Q: The target is a rhodanese-related sulfurtransferase from Anaerobacillus arseniciselenatis.

Target sequence: MLHKKISWIQSWHHIQQKEKQNGGVFLETTDSLIWKVKISIQNTEVENKPFNSIKLNRNKNNWVQCSVGYDEEVSCLCFFGVGGPENLEEIIDIFISWVDRNEMSS

Starting minibinder: NLSIKEQIKIVQKMQKPFYAKVWAIINALYDLHNALKEELEEEEDEEEREEIEEAIEEVKEIYEEVKAYSNAMRDVFDDILDALRALQ

A: All structures and changes in binding described here are predictions, not measurements.

Q: What happens with the binder mutations Q15R and I26L?

A: Gln15 hydrogen-bonds to and rests against the target's Tyr70, while Ile26 touches the target's loop residues Asn48 and Pro50. The mutant severely underperforms the starting design in silico. No reliable binding pose emerges, and either mutation could be responsible.

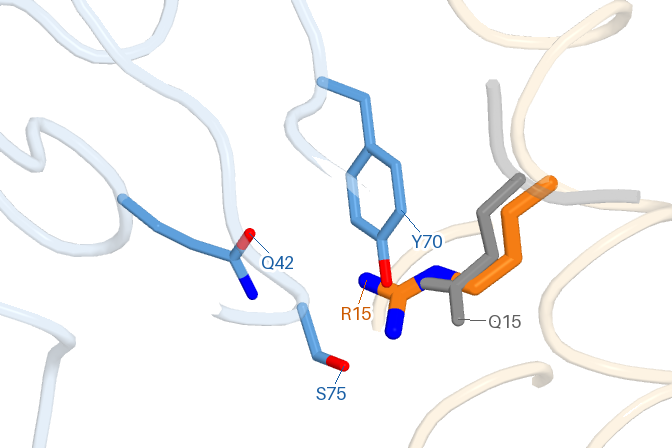
Q15R overlaid on the earlier pose, with the old side chain gray, the new one orange, and target residues Gln42, Tyr70 and Ser75 blue. Throughout, dashed lines are the polar contacts of just the one model drawn; the description keeps to bonds found in a majority of the models.

Q: How about I26K with N27Q?

A: Next to Ile26 on the first helix, Asn27 hydrogen-bonds to the backbone of target Phe51 and touches Asn52. This pair also underperforms by a wide margin in silico, with no convincing placement. A charge against target Pro50, or an amide reaching too far, may spoil the fit.

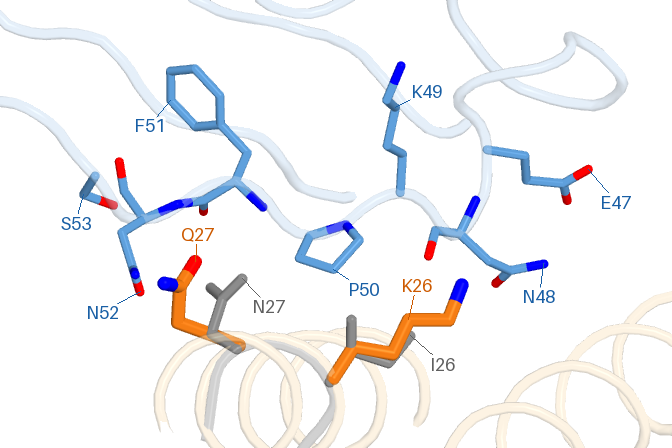
I26K and N27Q overlaid on the earlier pose, beside target residues Glu47 through Ser53.

Q: And K16H with E64N?

A: Lys16 lies against target Tyr70 and Glu72, and Glu64 hydrogen-bonds to target Ser105. In silico, the mutant greatly underperforms the starting design. Its pose is too uncertain to show why.

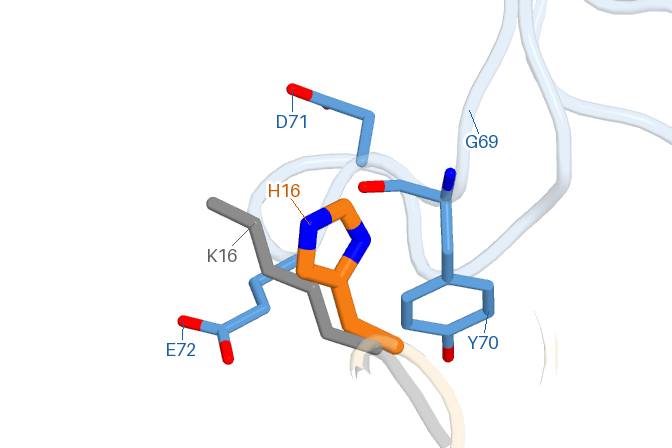
K16H overlaid on the earlier pose, near target Tyr70 and Glu72.

Q: What do H33Y and D78E do?

A: His33 touches target Met104, while Asp78, on the second helix, has no lasting partner. The mutant outperforms the starting design in silico and becomes the best design so far. Tyr33 stays against Met104, and Glu78 forms a salt bridge to target Lys20 and a hydrogen bond to target Asn43. The larger ring or the longer acid could each help.

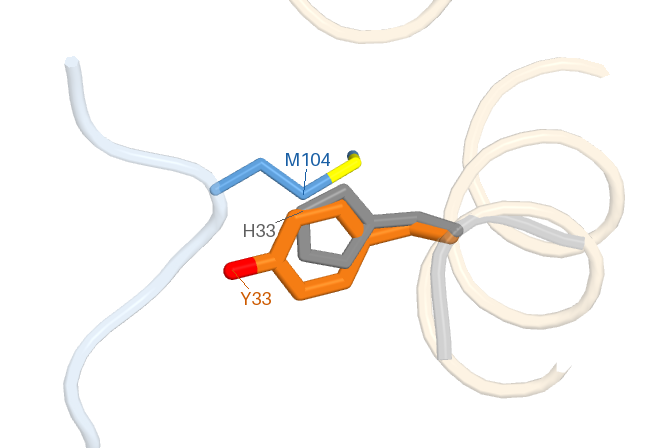
H33Y beside target Met104.

Q: What about W23Q on that background?

A: The binder's Trp23 now touches target Asn48, Lys49, Phe51, Val68 and Trp98. Glutamine outperforms it in silico, and the mutation is carried forward. Gln23 retains only the Val68 contact, so the contacts do not explain the gain. Perhaps the bulky indole crowds the target's loop.

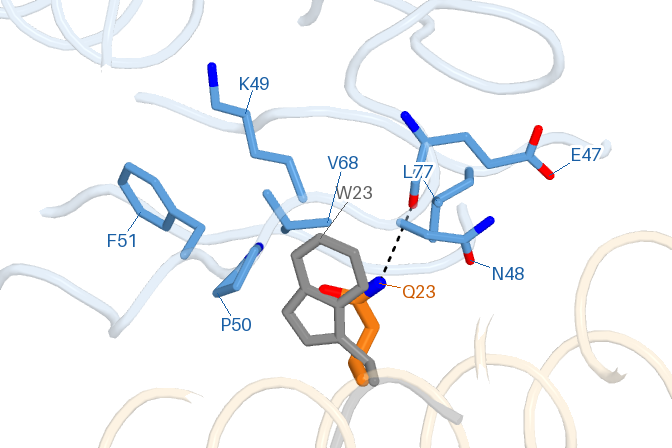
W23Q among target residues Glu47 through Phe51, Val68 and Leu77.

Q: How do Q12N and E57W fare?

A: Gln12 only grazes target Tyr70, and Glu57 makes no persistent contact. The mutant is level with the best design so far in silico and is not kept. Asn12 hydrogen-bonds to target Tyr70 and Ser75, while Trp57 finds no partner. The new bonds may merely replace bonds to water.

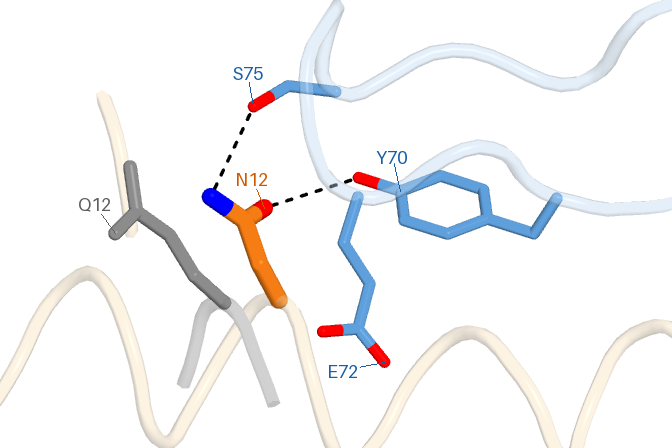
Q12N near target Tyr70, Glu72 and Ser75.

Q: What follows from Y30E and K67G?

A: Tyr30 sits against target Pro50, Arg101 and Met104, and Lys67 against target Asn48. The pair underperforms drastically in silico, leaving no dependable pose. Glutamate may suit that largely nonpolar contact poorly, and glycine may destabilize the second helix.

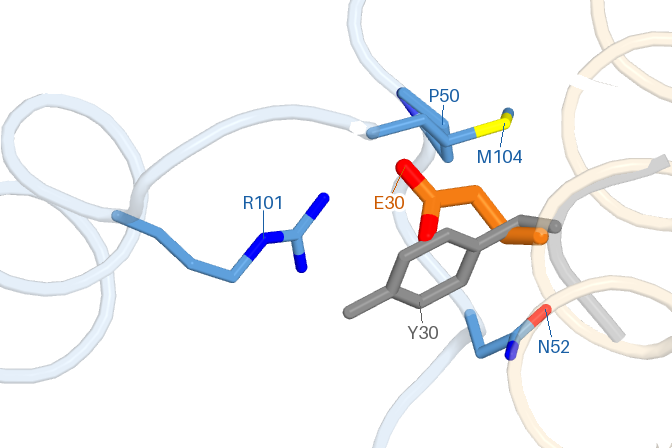
Y30E overlaid on the earlier pose, near target Pro50, Arg101 and Met104.

Q: And R74N alone?

A: Arg74 forms a salt bridge with target Glu47 and a hydrogen bond with target Asn43. Asparagine underperforms it in silico. Asn74 hydrogen-bonds to target Gln42 and Asn43, and the binder's Asp75 pairs with target Lys20, but these apparently cannot replace arginine's reach and charge at Glu47.

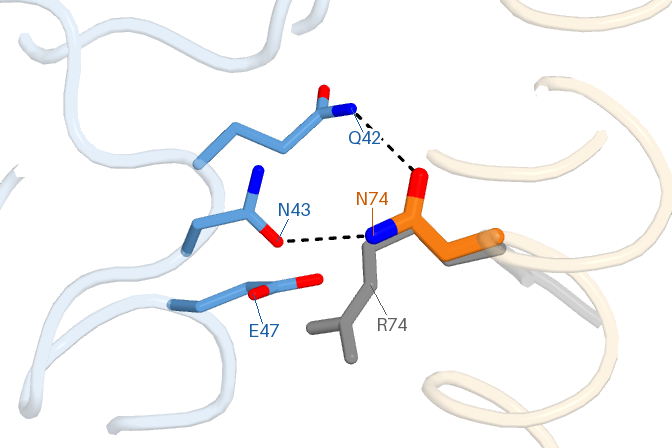
R74N beside target Gln42, Asn43 and Glu47.

Q: What about K16Q with K67E?

A: Lys16 contacts target Tyr70 and Glu72, and Lys67 contacts target Asn48. In silico, this mutant heavily underperforms the best design so far and cannot be placed with confidence. Making the binder more negative may be costly on a site bearing several glutamates.

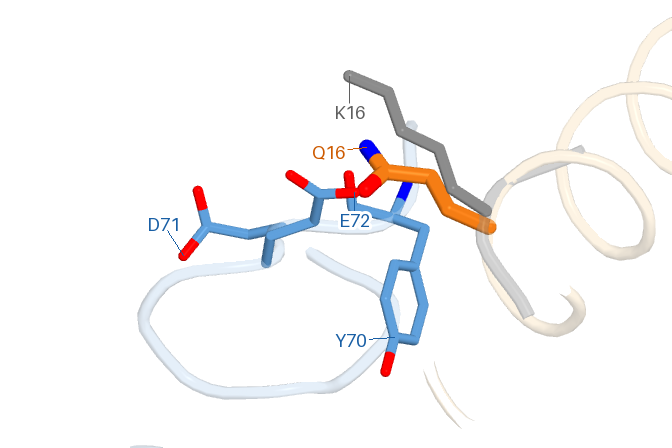
K16Q overlaid on the earlier pose, near target Tyr70, Asp71 and Glu72.

Q: What does Y33F do?

A: Tyr33 leans on target Met104. The mutant performs about equally in silico, so tyrosine stays. Phe33 makes the same contact, suggesting that the hydroxyl is dispensable.

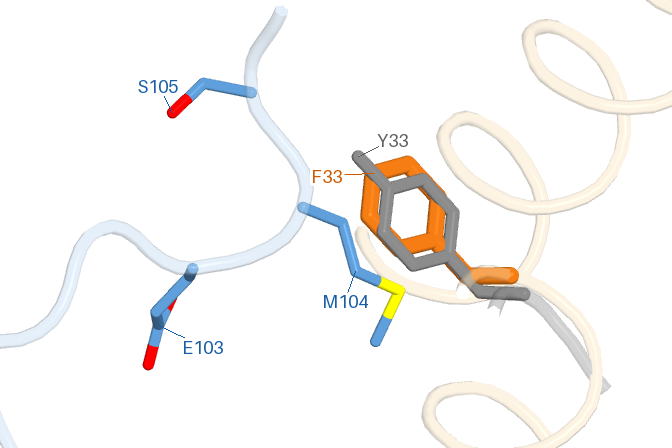
Y33F beside target Glu103, Met104 and Ser105.

Q: And E78A?

A: Glu78 has a salt bridge to target Lys20. Replacing it makes little difference in silico, and glutamate is retained. Ala78 has no stable contact, so the bridge seems to contribute little. This hints that H33Y matters more than its companion D78E.

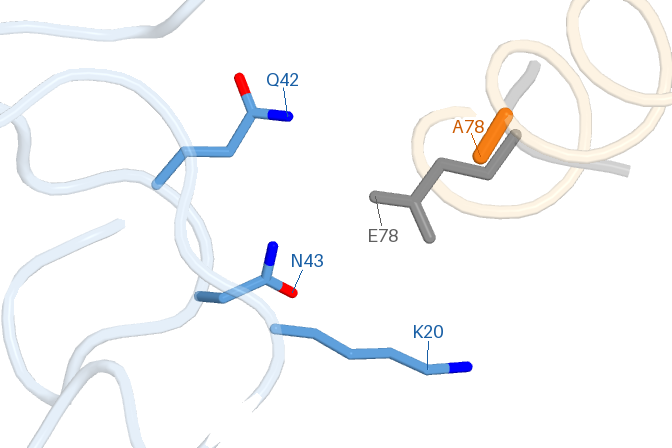
E78A near target Lys20, Gln42 and Asn43.

Q: How does Q15S combine with Y33F?

A: Gln15 hydrogen-bonds to target Tyr70, and Tyr33 touches target Met104. The mutant roughly matches the best design so far in silico and is set aside. Both new residues touch the same partners, though Ser15 lacks the hydrogen bond. That bond may be unimportant, or offset by new ones from the binder's Gln12 and Tyr19.

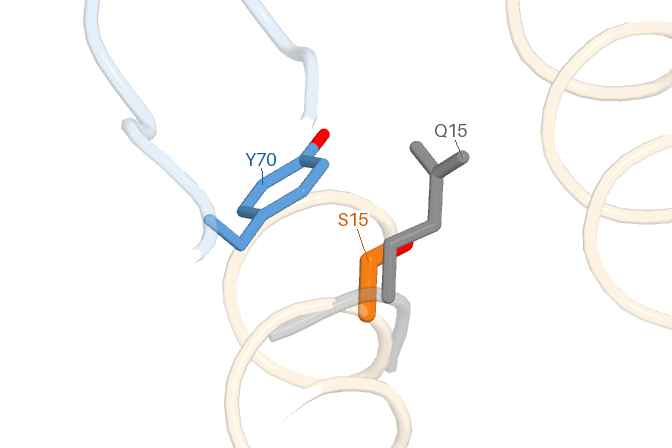
Q15S beside target Tyr70.

Q: What happens with I26M and R74Y?

A: Ile26 rests on target Asn48 and Pro50, while Arg74 engages target Asn43 and Glu47. The mutant underperforms sharply in silico, with no trustworthy pose. Losing the salt bridge is a plausible cause, as with R74N, though methionine may also fit poorly.

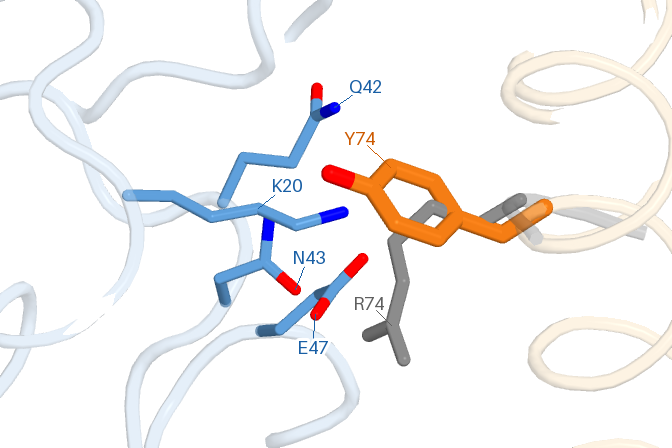
R74Y overlaid on the earlier pose, near target Gln42, Asn43 and Glu47.

Q: And Q15M with Y30W?

A: Gln15 bonds to target Tyr70, and Tyr30 covers target Pro50, Arg101 and Met104. Together the mutations outperform the best design so far in silico, and both are kept. Met15 and Trp30 lie against those same partners, without the bond to Tyr70. The binder's Gln12 and Tyr63 gain hydrogen bonds to target Ser75 and Glu103, respectively. Added nonpolar surface may explain the gain, but neither mutation can be credited alone.

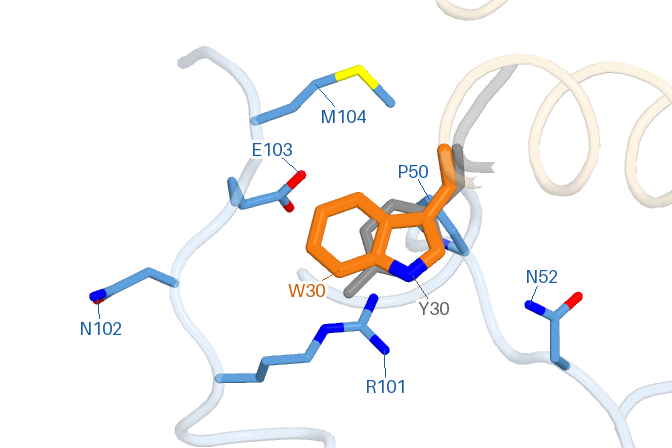
Y30W near target Pro50, Arg101 and Met104.

Q: What about R74E with E78D?

A: Arg74 pairs with target Glu47, and Glu78 now hydrogen-bonds to target Gln42 and Asn43. In silico the mutant underperforms by a large margin, and its pose is unresolved. Glu74 would probably repel Glu47, while the shorter Asp78 may fall short of its partners.

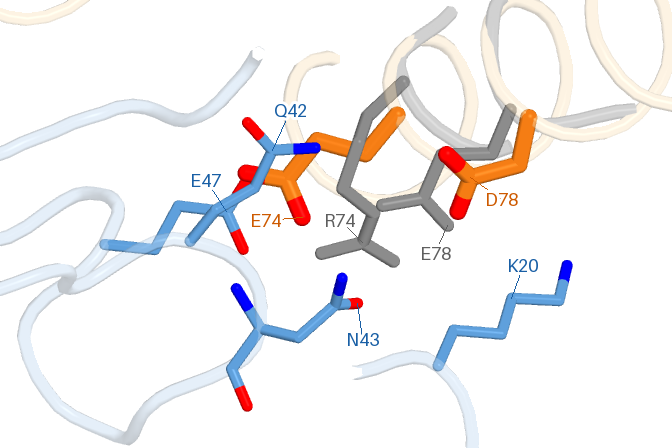
R74E and E78D overlaid on the earlier pose, near target Lys20, Gln42, Asn43 and Glu47.

Q: How do Q12K and K67S do?

A: Gln12 hydrogen-bonds to target Ser75, and Lys67 touches target Asn48. The result is essentially a tie in silico, and neither mutation is adopted. Lys12 and Ser67 preserve those contacts, although the binder loses others, including Ser70's bond to Asn48. Position 67 apparently need not be lysine.

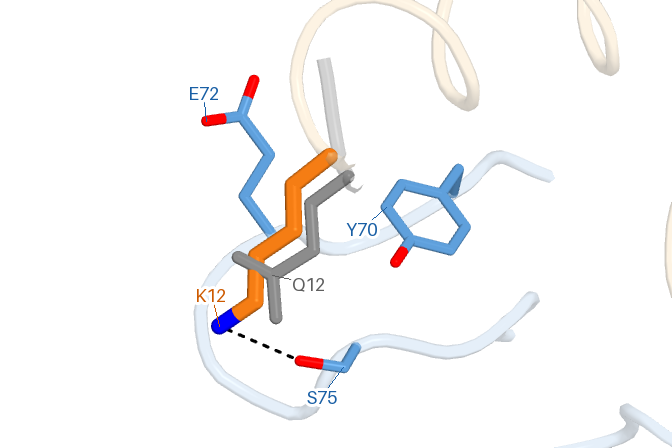
Q12K near target Tyr70, Glu72 and Ser75.

Q: What comes of M15R and Q23N?

A: Met15 lies on target Tyr70, and Gln23 now both touches target Val68 and hydrogen-bonds to its backbone. This mutant underperforms in silico. Arg15 still contacts Tyr70, but Asn23 only brushes target Val68, Gly69 and Leu77. The shorter amide probably cannot reach the strand's backbone, though arginine may share the blame.

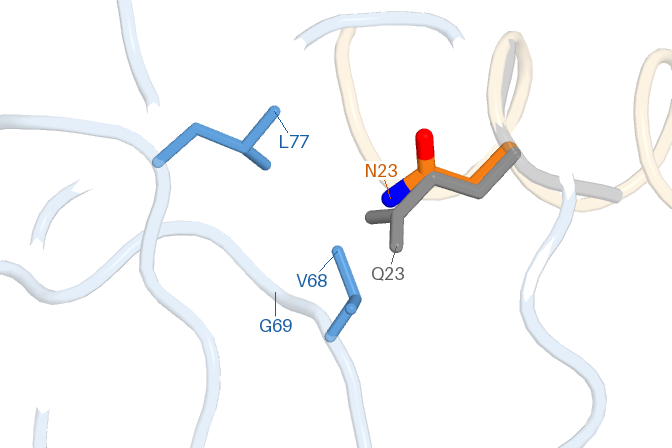
Q23N near target Val68, Gly69 and Leu77.

Q: And N27G with K60D?

A: Asn27 bonds to the backbone of target Phe51, and Lys60 touches target Met104 and Ser105. The pair underperforms the best design so far in silico. Gly27 has no lasting contact, Asp60 keeps only Ser105, and the binder's Asp31 loses its bond to target Asn52. Either loop may be held more loosely as a result.

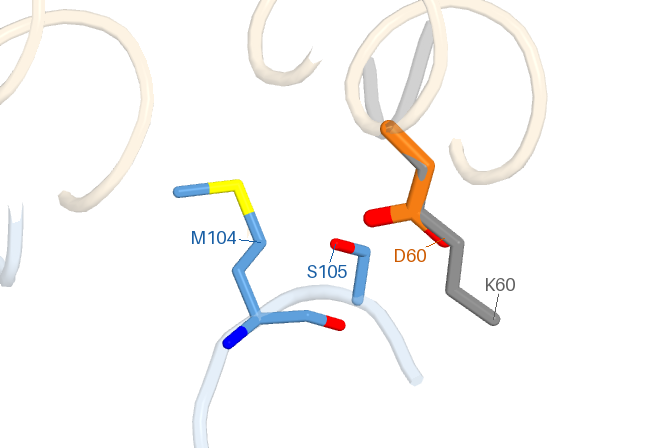
K60D beside target Met104 and Ser105.

Q: What does D82E do?

A: Asp82 has no consistent partner on the target. Performance is about unchanged in silico, and the mutation is not kept. Glu82 finds no partner either, which probably explains the indifference.

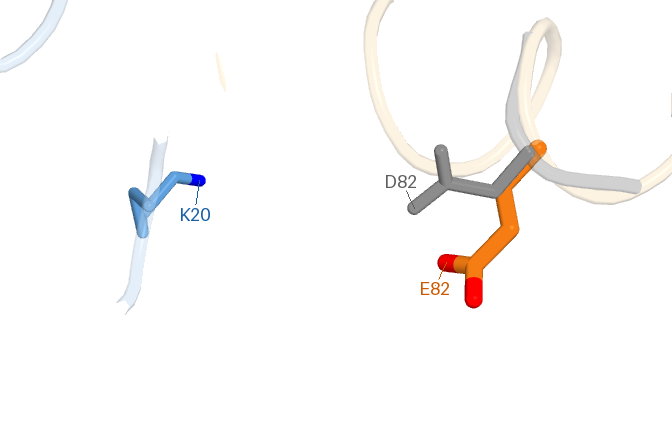
D82E shown with target Lys20.

Q: Which design is best overall?

A: The one carrying Q15M, W23Q, Y30W, H33Y and D78E. It far outperforms the starting design in silico and has a confidently predicted interface.

Final sequence: NLSIKEQIKIVQKMMKPFYAKVQAIINALWDLYNALKEELEEEEDEEEREEIEEAIEEVKEIYEEVKAYSNAMRDVFEDILDALRALQ

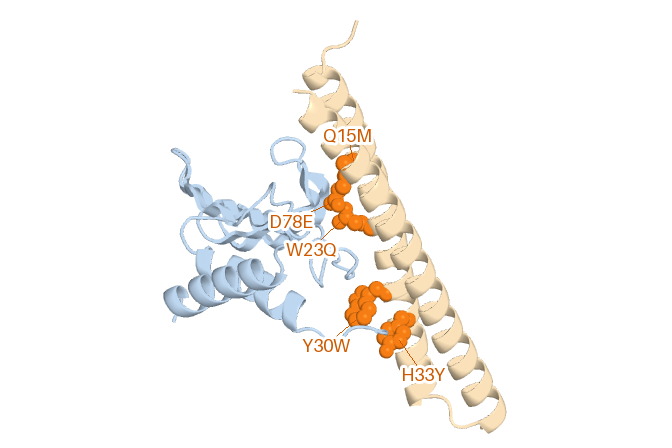
The final complex, with the target pale blue, the binder pale orange, and side chains that differ from the start as orange spheres.

Q: What does this target want from a binder?

A: On the binder's first helix, the predictions favor an aromatic ring at 33 against target Met104 and, as a pair, Met15 on target Tyr70 with Trp30 over target Pro50, Arg101 and Met104. At 23 they prefer glutamine, which reaches the backbone of target Val68, to bulky tryptophan. On the second helix, they favor the long, positive Arg74 opposite target Glu47, since every mutant replacing it underperforms in silico.

They also support keeping the binder's Lys16 near target Glu72, Ile26 against target Pro50 and Asn27 at the backbone of target Phe51, though that evidence comes only from double mutants. Binder positions 12, 57, 78 and 82 appear tolerant, and extra polar contacts there bring no clear predicted gain. The predictions disfavor mutants with acids at 30, 60, 67 or 74, or with glycine at 27 or 67, although each of those changes comes with a second mutation.